# Fitting an antibody to a DUF3813 family protein

Covering a polar surface means displacing water that already satisfies it. That is the problem at this site on a DUF3813 family protein from Bacillaceae, where helices and a short loop mix glutamates and glutamines with scattered nonpolar side chains.

Target sequence: MSNQLLQEARTAVELAEQMTQHAVTPEEMQAAQIQVEKARNNLLSAFANSTTAQKEQLEEIQQSLNQIDNEYQ

Starting antibody Fv: VH: EVQLVESGGGLVQPGGSLRLSCAASGFNVKYSLMHWVRQAPGKGLEWVAYIKLRGNLKDYADSVKGRFTISADTSKNTAYLQMNSLRAEDTAVYYCARFVYLPTDNQLELKSYWGQGTLVTVSS VL: DIQMTQSPSSLSASVGDRVTITCRASQDINNFLAWYQQKPGKAPKLLIYSASTLQSGVPSRFSGSGSGTDFTLTISSLQPEDFATYYCQQGYSAPLTFGQGTKVEIK

Here is the predicted structure of the unmutated complex.
């Protein structure tokens, strides 16, 4: 259960990175930002249900998501 | 505050070259999608090119492909348009622009930032 | 490439008139349609994005409608500062093409 949430968060953040990297139209940009918000929610859920060992991996995933957010600032 | 300032326009003969600059402030060109849009005197807007350094993405309008090259220098926070083999129909005001979706509480808001333009005149 | 066709190319109107400008896309662009206003010597200004969403700070007399291929910009009661050229732009696929423009002139 908690390992599944970790993998879902990882997959969601990886998809958000890919979509953000390749977005060049308003349509693509909007889709990418929607995926970023989805990834943020998945990551919050994974943290809430994580073990101590999983928290280190989740922090690395969080850093990847934070990098995407910083690009919009 | 976001600002875009174009420079490098001027008078040039057909077949000549010019390099336009778009100096950016208030955001990082490294992470942005930057565009060039031109407008011939008395005519409408025509998209010319974009660059997105993240992802190594560039593309050009068919009318300039092979003659124009878009680039960017992150250390100067500046985008460039190298224009070669210039023709009379390239005469226009050239704008640089940035389009970005920014999140708000409930939705994404599109922001559009434009420079004031630089005039390129191609005439013998 | 997606072609954007505006109609009319120009129009004359009086202050207080209702003005309607149309934009047709050569293929379905969903709602990824923006409207810009441009005054002489100035850069374009975004009025409406996503076909009908009004940009912050734009007067409520401006509205947009449509989806798919047919889109409309409406100015409900034309004001002196609205005499300008209006452009649509599709945001569905690159290249991000503009319509040819509609010039709104004082009658």
């Amino acid at each position: 259960m908690s390992n599944q949430l970790l993998q879902e968060a990882r997959t969601a953040v990886e998809l958000a990175e890919q979509m953000t990297q390749h977005a060049v139209t308003p349509e693509e940009m909007q889709a990418a930002q929607i995926q970023v918000e989805k990834a943020r929610n998945n990551l919050l859920s994974a943290f809430a249900n994580s073990t101590t060992a999983q928290k280190e991996q989740l922090e690395e995933i969080q850093q990847s998501l934070n990098q995407i957010d910083n690009e919009y600032q | 505050e976001v600002q875009l300032v174009e420079s490098g326009g001027g008078l040039v003969q057909p077949g000549g070259s010019l390099r336009l600059s778009c100096a950016a402030s208030g955001f990082n060109v490294k992470y942005s999608l930057m565009h060039w849009v031109r407008q011939a005197p008395g005519k409408g807007l025509e998209w010319v090119a974009y660059i997105k350094l993240r992802g190594n993405l560039k593309d050009y309008a068919d009318s300039v492909k092979g003659r124009f090259t878009i680039s960017a220098d992150t250390s100067k926070n500046t985008a460039y348009l190298q224009m070669n083999s210039l023709r009379a129909e390239d005469t226009a005001v050239y704008y640089c622009a940035r389009f970005v979706y920014l999140p708000t509480d409930n939705q994404l808001e599109l922001k559009s930032y434009w420079g004031q333009g630089t005039l390129v005149t191609v005439s013998s | 490439d997606i072609q954007m066709t505006q109609s009319p190319s120009s129009l004359s109107a009086s202050v207080g008139d209702r003005v309607t400008i149309t934009c047709r896309a050569s293929q379905d662009i969903n709602n990824f349609l923006a409207w810009y206003q441009q005054k002489p010597g100035k850069a374009p200004k975004l009025l409406i994005y996503s076909a009908s969403t009004l940009q912050s700070g734009v007067p409520s007399r401006f509205s947009g409608s449509g989806s798919g291929t047919d889109f409309t910009l409406t100015i409900s009661s034309l004001q002196p500062e609205d005499f300008a050229t209006y452009y649509c732009q599709q945001g569905y696929s690159a290249p991000l093409t503009f319509g040819q423009g509609t010039k709104v002139e004082i009658k």

Residues are numbered sequentially along each chain. Structures and outcomes alike are computed rather than measured, with each effect drawn from a comparison of predicted interfaces. Each round alters the incumbent, the best design so far, which stays unless a variant beats it.

## Around the target's loop and C-terminus

Round 1. Heavy-chain G55, which grazes target Q21, becomes proline. Is the G55P variant predicted to be a stronger or weaker binder than the incumbent?

Result: Neither, about on par. Proline rests against target Q21 and H22, but heavy-chain R54 loses its salt bridge to target E71, perhaps cancelling the gain.

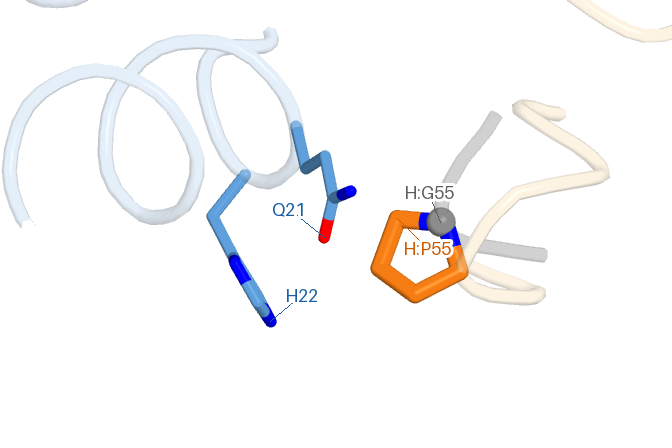
Heavy-chain G55P, with the old residue in gray, the new in orange, and target Q21 and H22 in blue. Here and below, any dashes link polar atoms that lie close in one sampled model; the description keeps to bonds found in a majority of the models.

Round 2. Heavy-chain Y50 lies against target V24. Which direction does predicted binding move with Y50Q?

Result: Downward. The variant cannot be placed reliably on the target. Flexible, polar glutamine probably covers valine less well than a broad ring.

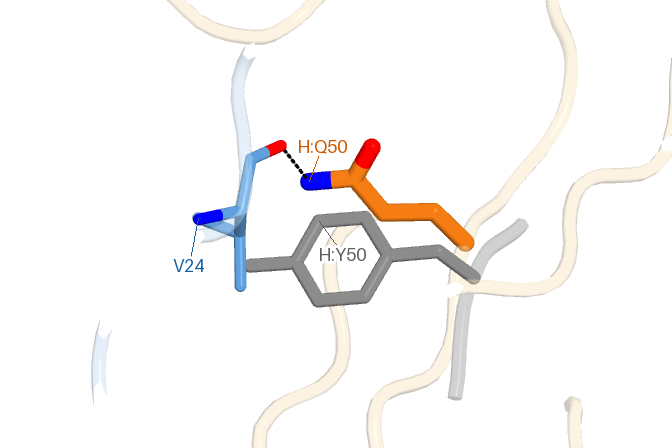
Heavy-chain Y50Q beside target V24.

Round 3. Light-chain G91 hydrogen-bonds to target E27, backbone to backbone. Claim: the G91V variant and the incumbent are predicted to bind about equally. True or false?

Result: False; predicted binding is far worse. No dependable pose emerges, but such a close backbone approach may leave no room for a branched side chain.

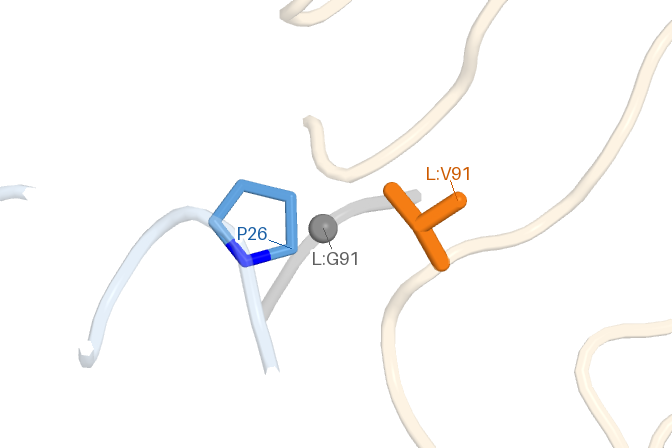
Light-chain G91V beside target P26.

Round 4. Heavy-chain V100 just reaches target Y72. Where does the V100W variant stand against the incumbent in predicted binding?

Result: Level with it. Tryptophan settles against target Y72, yet the added contact brings no evident benefit.

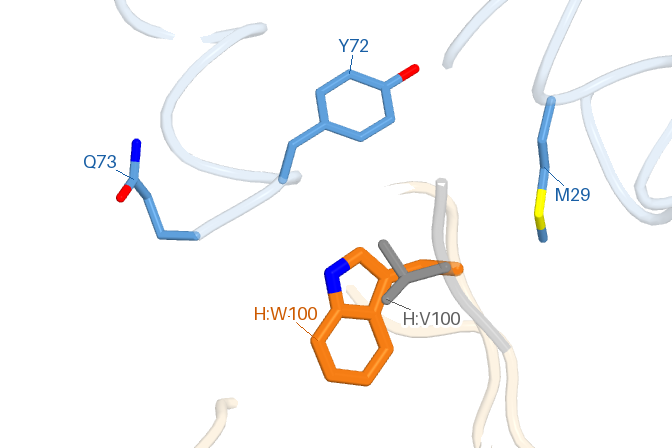
Heavy-chain V100W with target M29, Y72 and Q73.

Round 5. Light-chain L96 sits against target T25 and P26. Does L96Y leave predicted affinity intact?

Result: No, predicted affinity drops sharply. The binding geometry becomes uncertain, possibly because the longer, rigid tyrosine crowds the target's loop.

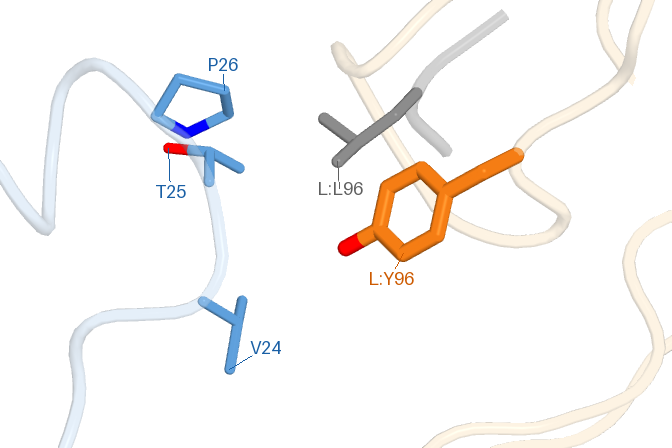
Light-chain L96Y with target V24, T25 and P26.

Round 6. Heavy-chain L33 contacts target V24, while heavy-chain G55 brushes target Q21. Is L33R+G55P predicted to favor or disfavor binding?

Result: It strongly disfavors predicted binding, leaving no trustworthy pose. Since G55P alone is neutral, L33R is the likely cause, plausibly by burying a charge beside valine.

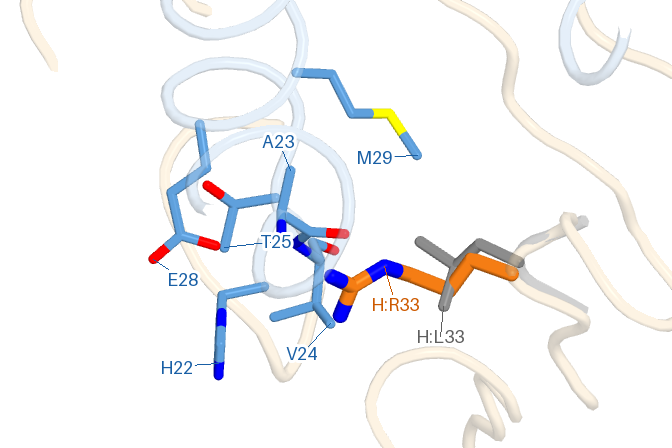
Heavy-chain L33R, overlaid on the earlier design's pose, with target H22, A23, V24, T25, E28 and M29.

Round 7. Light-chain Y92 leans on target E27. Is the Y92R variant predicted to be a stronger or weaker binder than the incumbent?

Result: Stronger in the prediction, and Y92R is carried forward. Arginine keeps the packing against target E27 and adds a salt bridge to it, so complementary charge probably explains the gain.

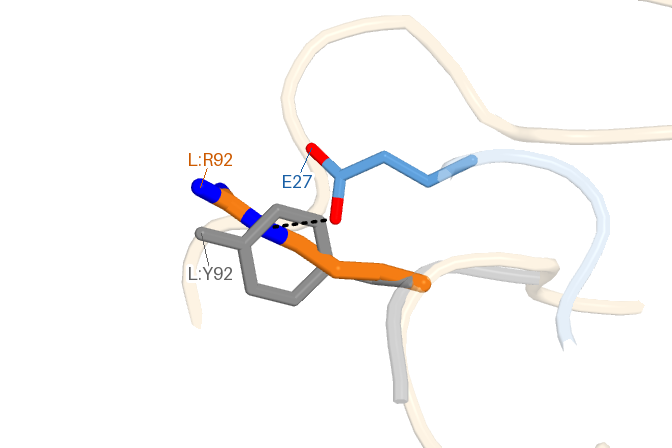
Light-chain Y92R beside target E27.

## CDR-H3 and the helices

Round 8. Heavy-chain P103 has no consistent target contact, and light-chain S93 skims target T25. Which direction does predicted binding move with P103S+S93Y?

Result: Upward, and both changes join the incumbent. The new serine lightly touches target Q33 and E37, the tyrosine only skims target T25, and heavy-chain R54 gains a salt bridge to target E17. Removing proline might relax CDR-H3, but neither change can be credited alone.

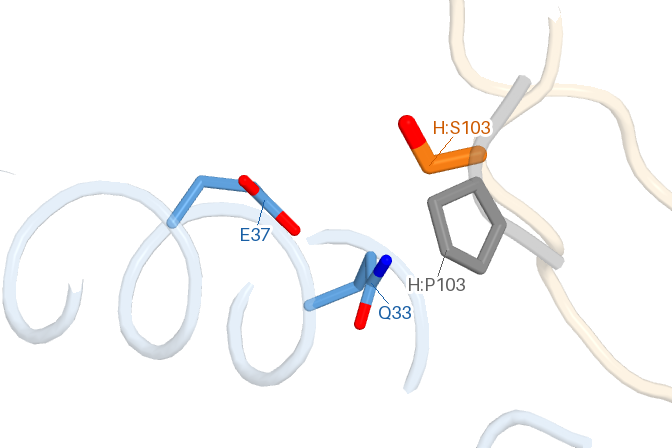
Heavy-chain P103S with target Q33 and E37.

Round 9. Heavy-chain Y101 covers target P26, M29, Q30 and Q33, while heavy-chain L102 meets target Y72 and Q73. Claim: the Y101F+L102I variant and the incumbent are predicted to bind about equally. True or false?

Result: True. Phenylalanine keeps the ring's contacts except target Q33, and isoleucine only grazes target Q33, Y72 and Q73. The tyrosine hydroxyl appears dispensable, at least in this pairing.

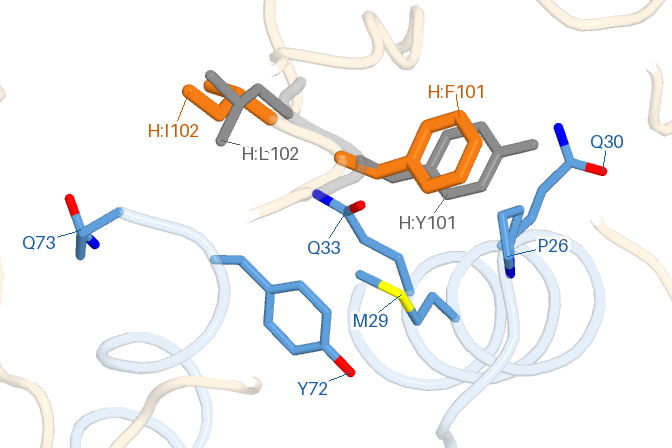
Heavy-chain Y101F+L102I with target P26, M29, Q30, Q33, Y72 and Q73.

Round 10. Heavy-chain Y101 still spans target P26, M29, Q30 and Q33. Where does the Y101L variant stand in predicted binding?

Result: Ahead of the incumbent, which it replaces. Leucine packs against just M29 and Q33 of the target. Meanwhile heavy-chain L33 reaches target M29, and heavy-chain S103 hydrogen-bonds to target Q33 and, backbone to backbone, target Y72. The smaller side chain may let its neighbors settle closer.

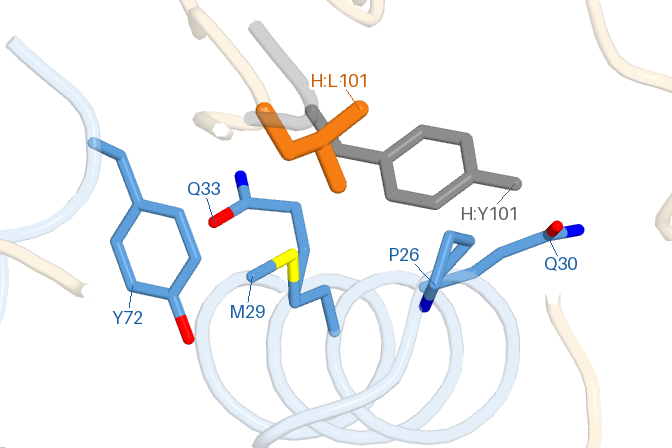
Heavy-chain Y101L with target P26, M29, Q30, Q33 and Y72.

## The target's loop and its flanks

Round 11. Heavy-chain K52 hydrogen-bonds to the target backbone at T20 and A23, lies along target Q21 and forms a salt bridge with target E71. Does K52M leave predicted affinity intact?

Result: No, predicted affinity falls steeply. Methionine contacts target Q21 and Y72 but cannot make lysine's polar bonds, which is probably the main cost. Heavy-chain Y31 and R54 gain packing against target Y72 while losing contacts with target N70 and Q67 respectively, and heavy-chain S103 loses its bond to target Q33.

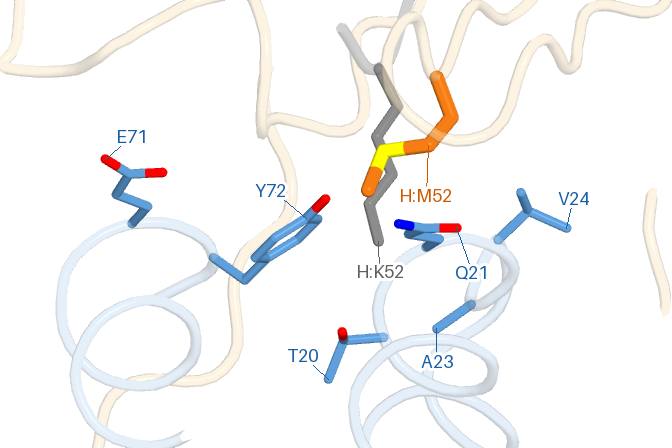
Heavy-chain K52M with target T20, Q21, A23, V24, E71 and Y72.

Round 12. Heavy-chain L33 contacts target V24 and M29, and heavy-chain L101 contacts target M29 and Q33. Is L33T+L101F predicted to favor or disfavor binding?

Result: It disfavors predicted binding. Threonine scarcely reaches target A23, V24 and M29. Phenylalanine covers target P26, M29 and Q30 and makes a backbone hydrogen bond to target Q33, but heavy-chain S103 loses its hydrogen bonds. Either thinner packing or the returning ring could be responsible.

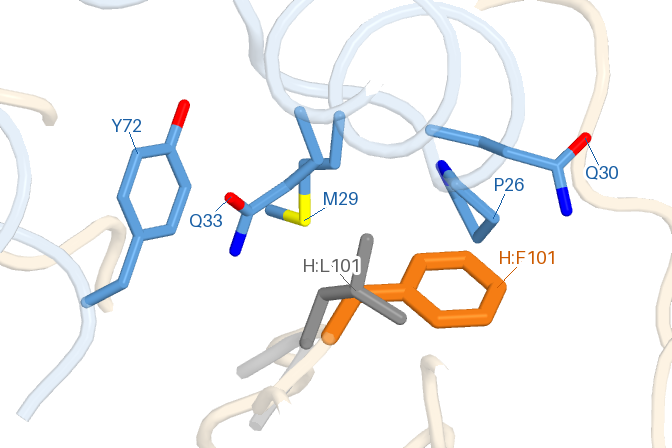
Heavy-chain L101F with target P26, M29, Q30, Q33 and Y72.

Round 13. Heavy-chain Y50 still shields target V24. Is the Y50N variant predicted to be a stronger or weaker binder than the incumbent?

Result: Weaker, as modelled. Asparagine hardly touches the valine. Together with Y50Q, this suggests that a smaller amide cannot replace the ring's surface.

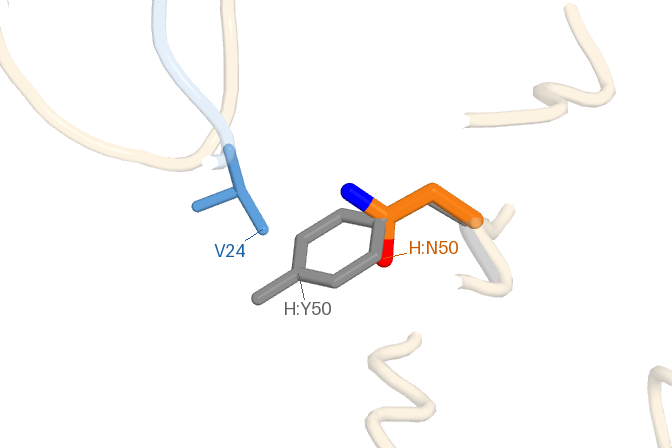
Heavy-chain Y50N beside target V24.

Round 14. Heavy-chain L102 rests on target Q73, and light-chain G91 bonds to the backbone of target E27. Which direction does predicted binding move with L102I+G91S?

Result: Sharply downward. Isoleucine brushes target Y72 and Q73. Serine presses on target P26 without glycine's backbone bond, and light-chain F32 loses contact with target Q30. The G91V outcome casts suspicion on G91S, although this round does not isolate it.

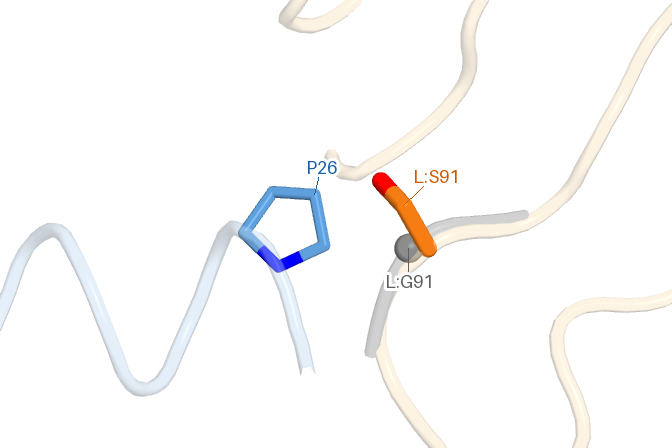
Light-chain G91S beside target P26.

Round 15. Heavy-chain L33 packs against target V24 and M29. Claim: the L33P variant and the incumbent are predicted to bind about equally. True or false?

Result: True, so the incumbent stays. Proline, also nonpolar, preserves that packing. New CDR-H3 contacts with target M29, Q30 and Q33 may offset those that heavy-chain Y31, K52 and R54 lose with target N70, E71 and Q67.

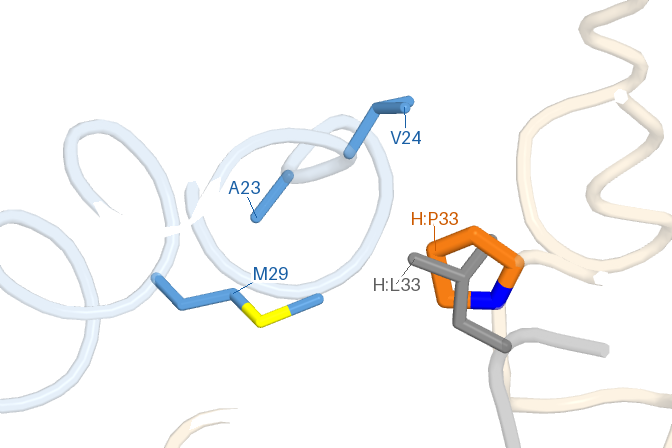
Heavy-chain L33P with target A23, V24 and M29.

## The whole interface

The best design comes from round 10 and carries heavy-chain Y101L+P103S and light-chain Y92R+S93Y. It is predicted to bind far better than the start, with a confidently modelled interface.

Final sequence: VH: EVQLVESGGGLVQPGGSLRLSCAASGFNVKYSLMHWVRQAPGKGLEWVAYIKLRGNLKDYADSVKGRFTISADTSKNTAYLQMNSLRAEDTAVYYCARFVLLSTDNQLELKSYWGQGTLVTVSS VL: DIQMTQSPSSLSASVGDRVTITCRASQDINNFLAWYQQKPGKAPKLLIYSASTLQSGVPSRFSGSGSGTDFTLTISSLQPEDFATYYCQQGRYAPLTFGQGTKVEIK

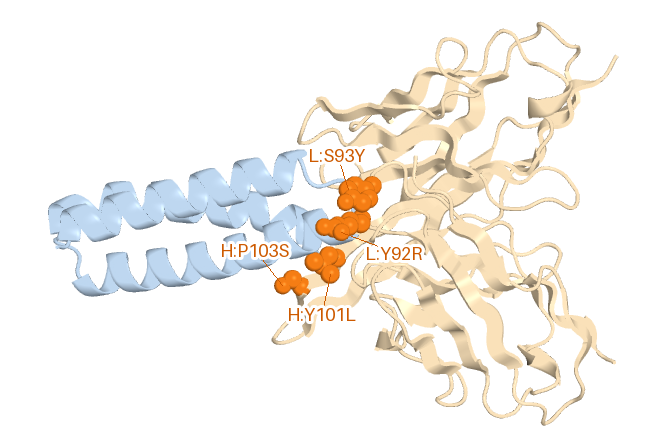
The final complex, with the target pale blue, the binder pale orange and the changed side chains as orange spheres.

The predictions favor snug nonpolar packing around target V24 through M29: a ring at heavy-chain 50, leucine or proline at heavy-chain 33, and leucines at heavy-chain 101 and light-chain 96. Around this patch they favor positive charges facing glutamates, with light-chain R92 at target E27, heavy-chain R54 at target E17 and E71, and heavy-chain K52 holding both target E71 and the target backbone. Small residues, light-chain G91 and heavy-chain S103, make the backbone-to-backbone bonds.

The predictions argue against adding a side chain at light-chain 91 or a bulky ring at light-chain 96. On the heavy chain, they discourage arginine at 33, amides at 50, and trading the charged tip of K52 for nonpolar contact.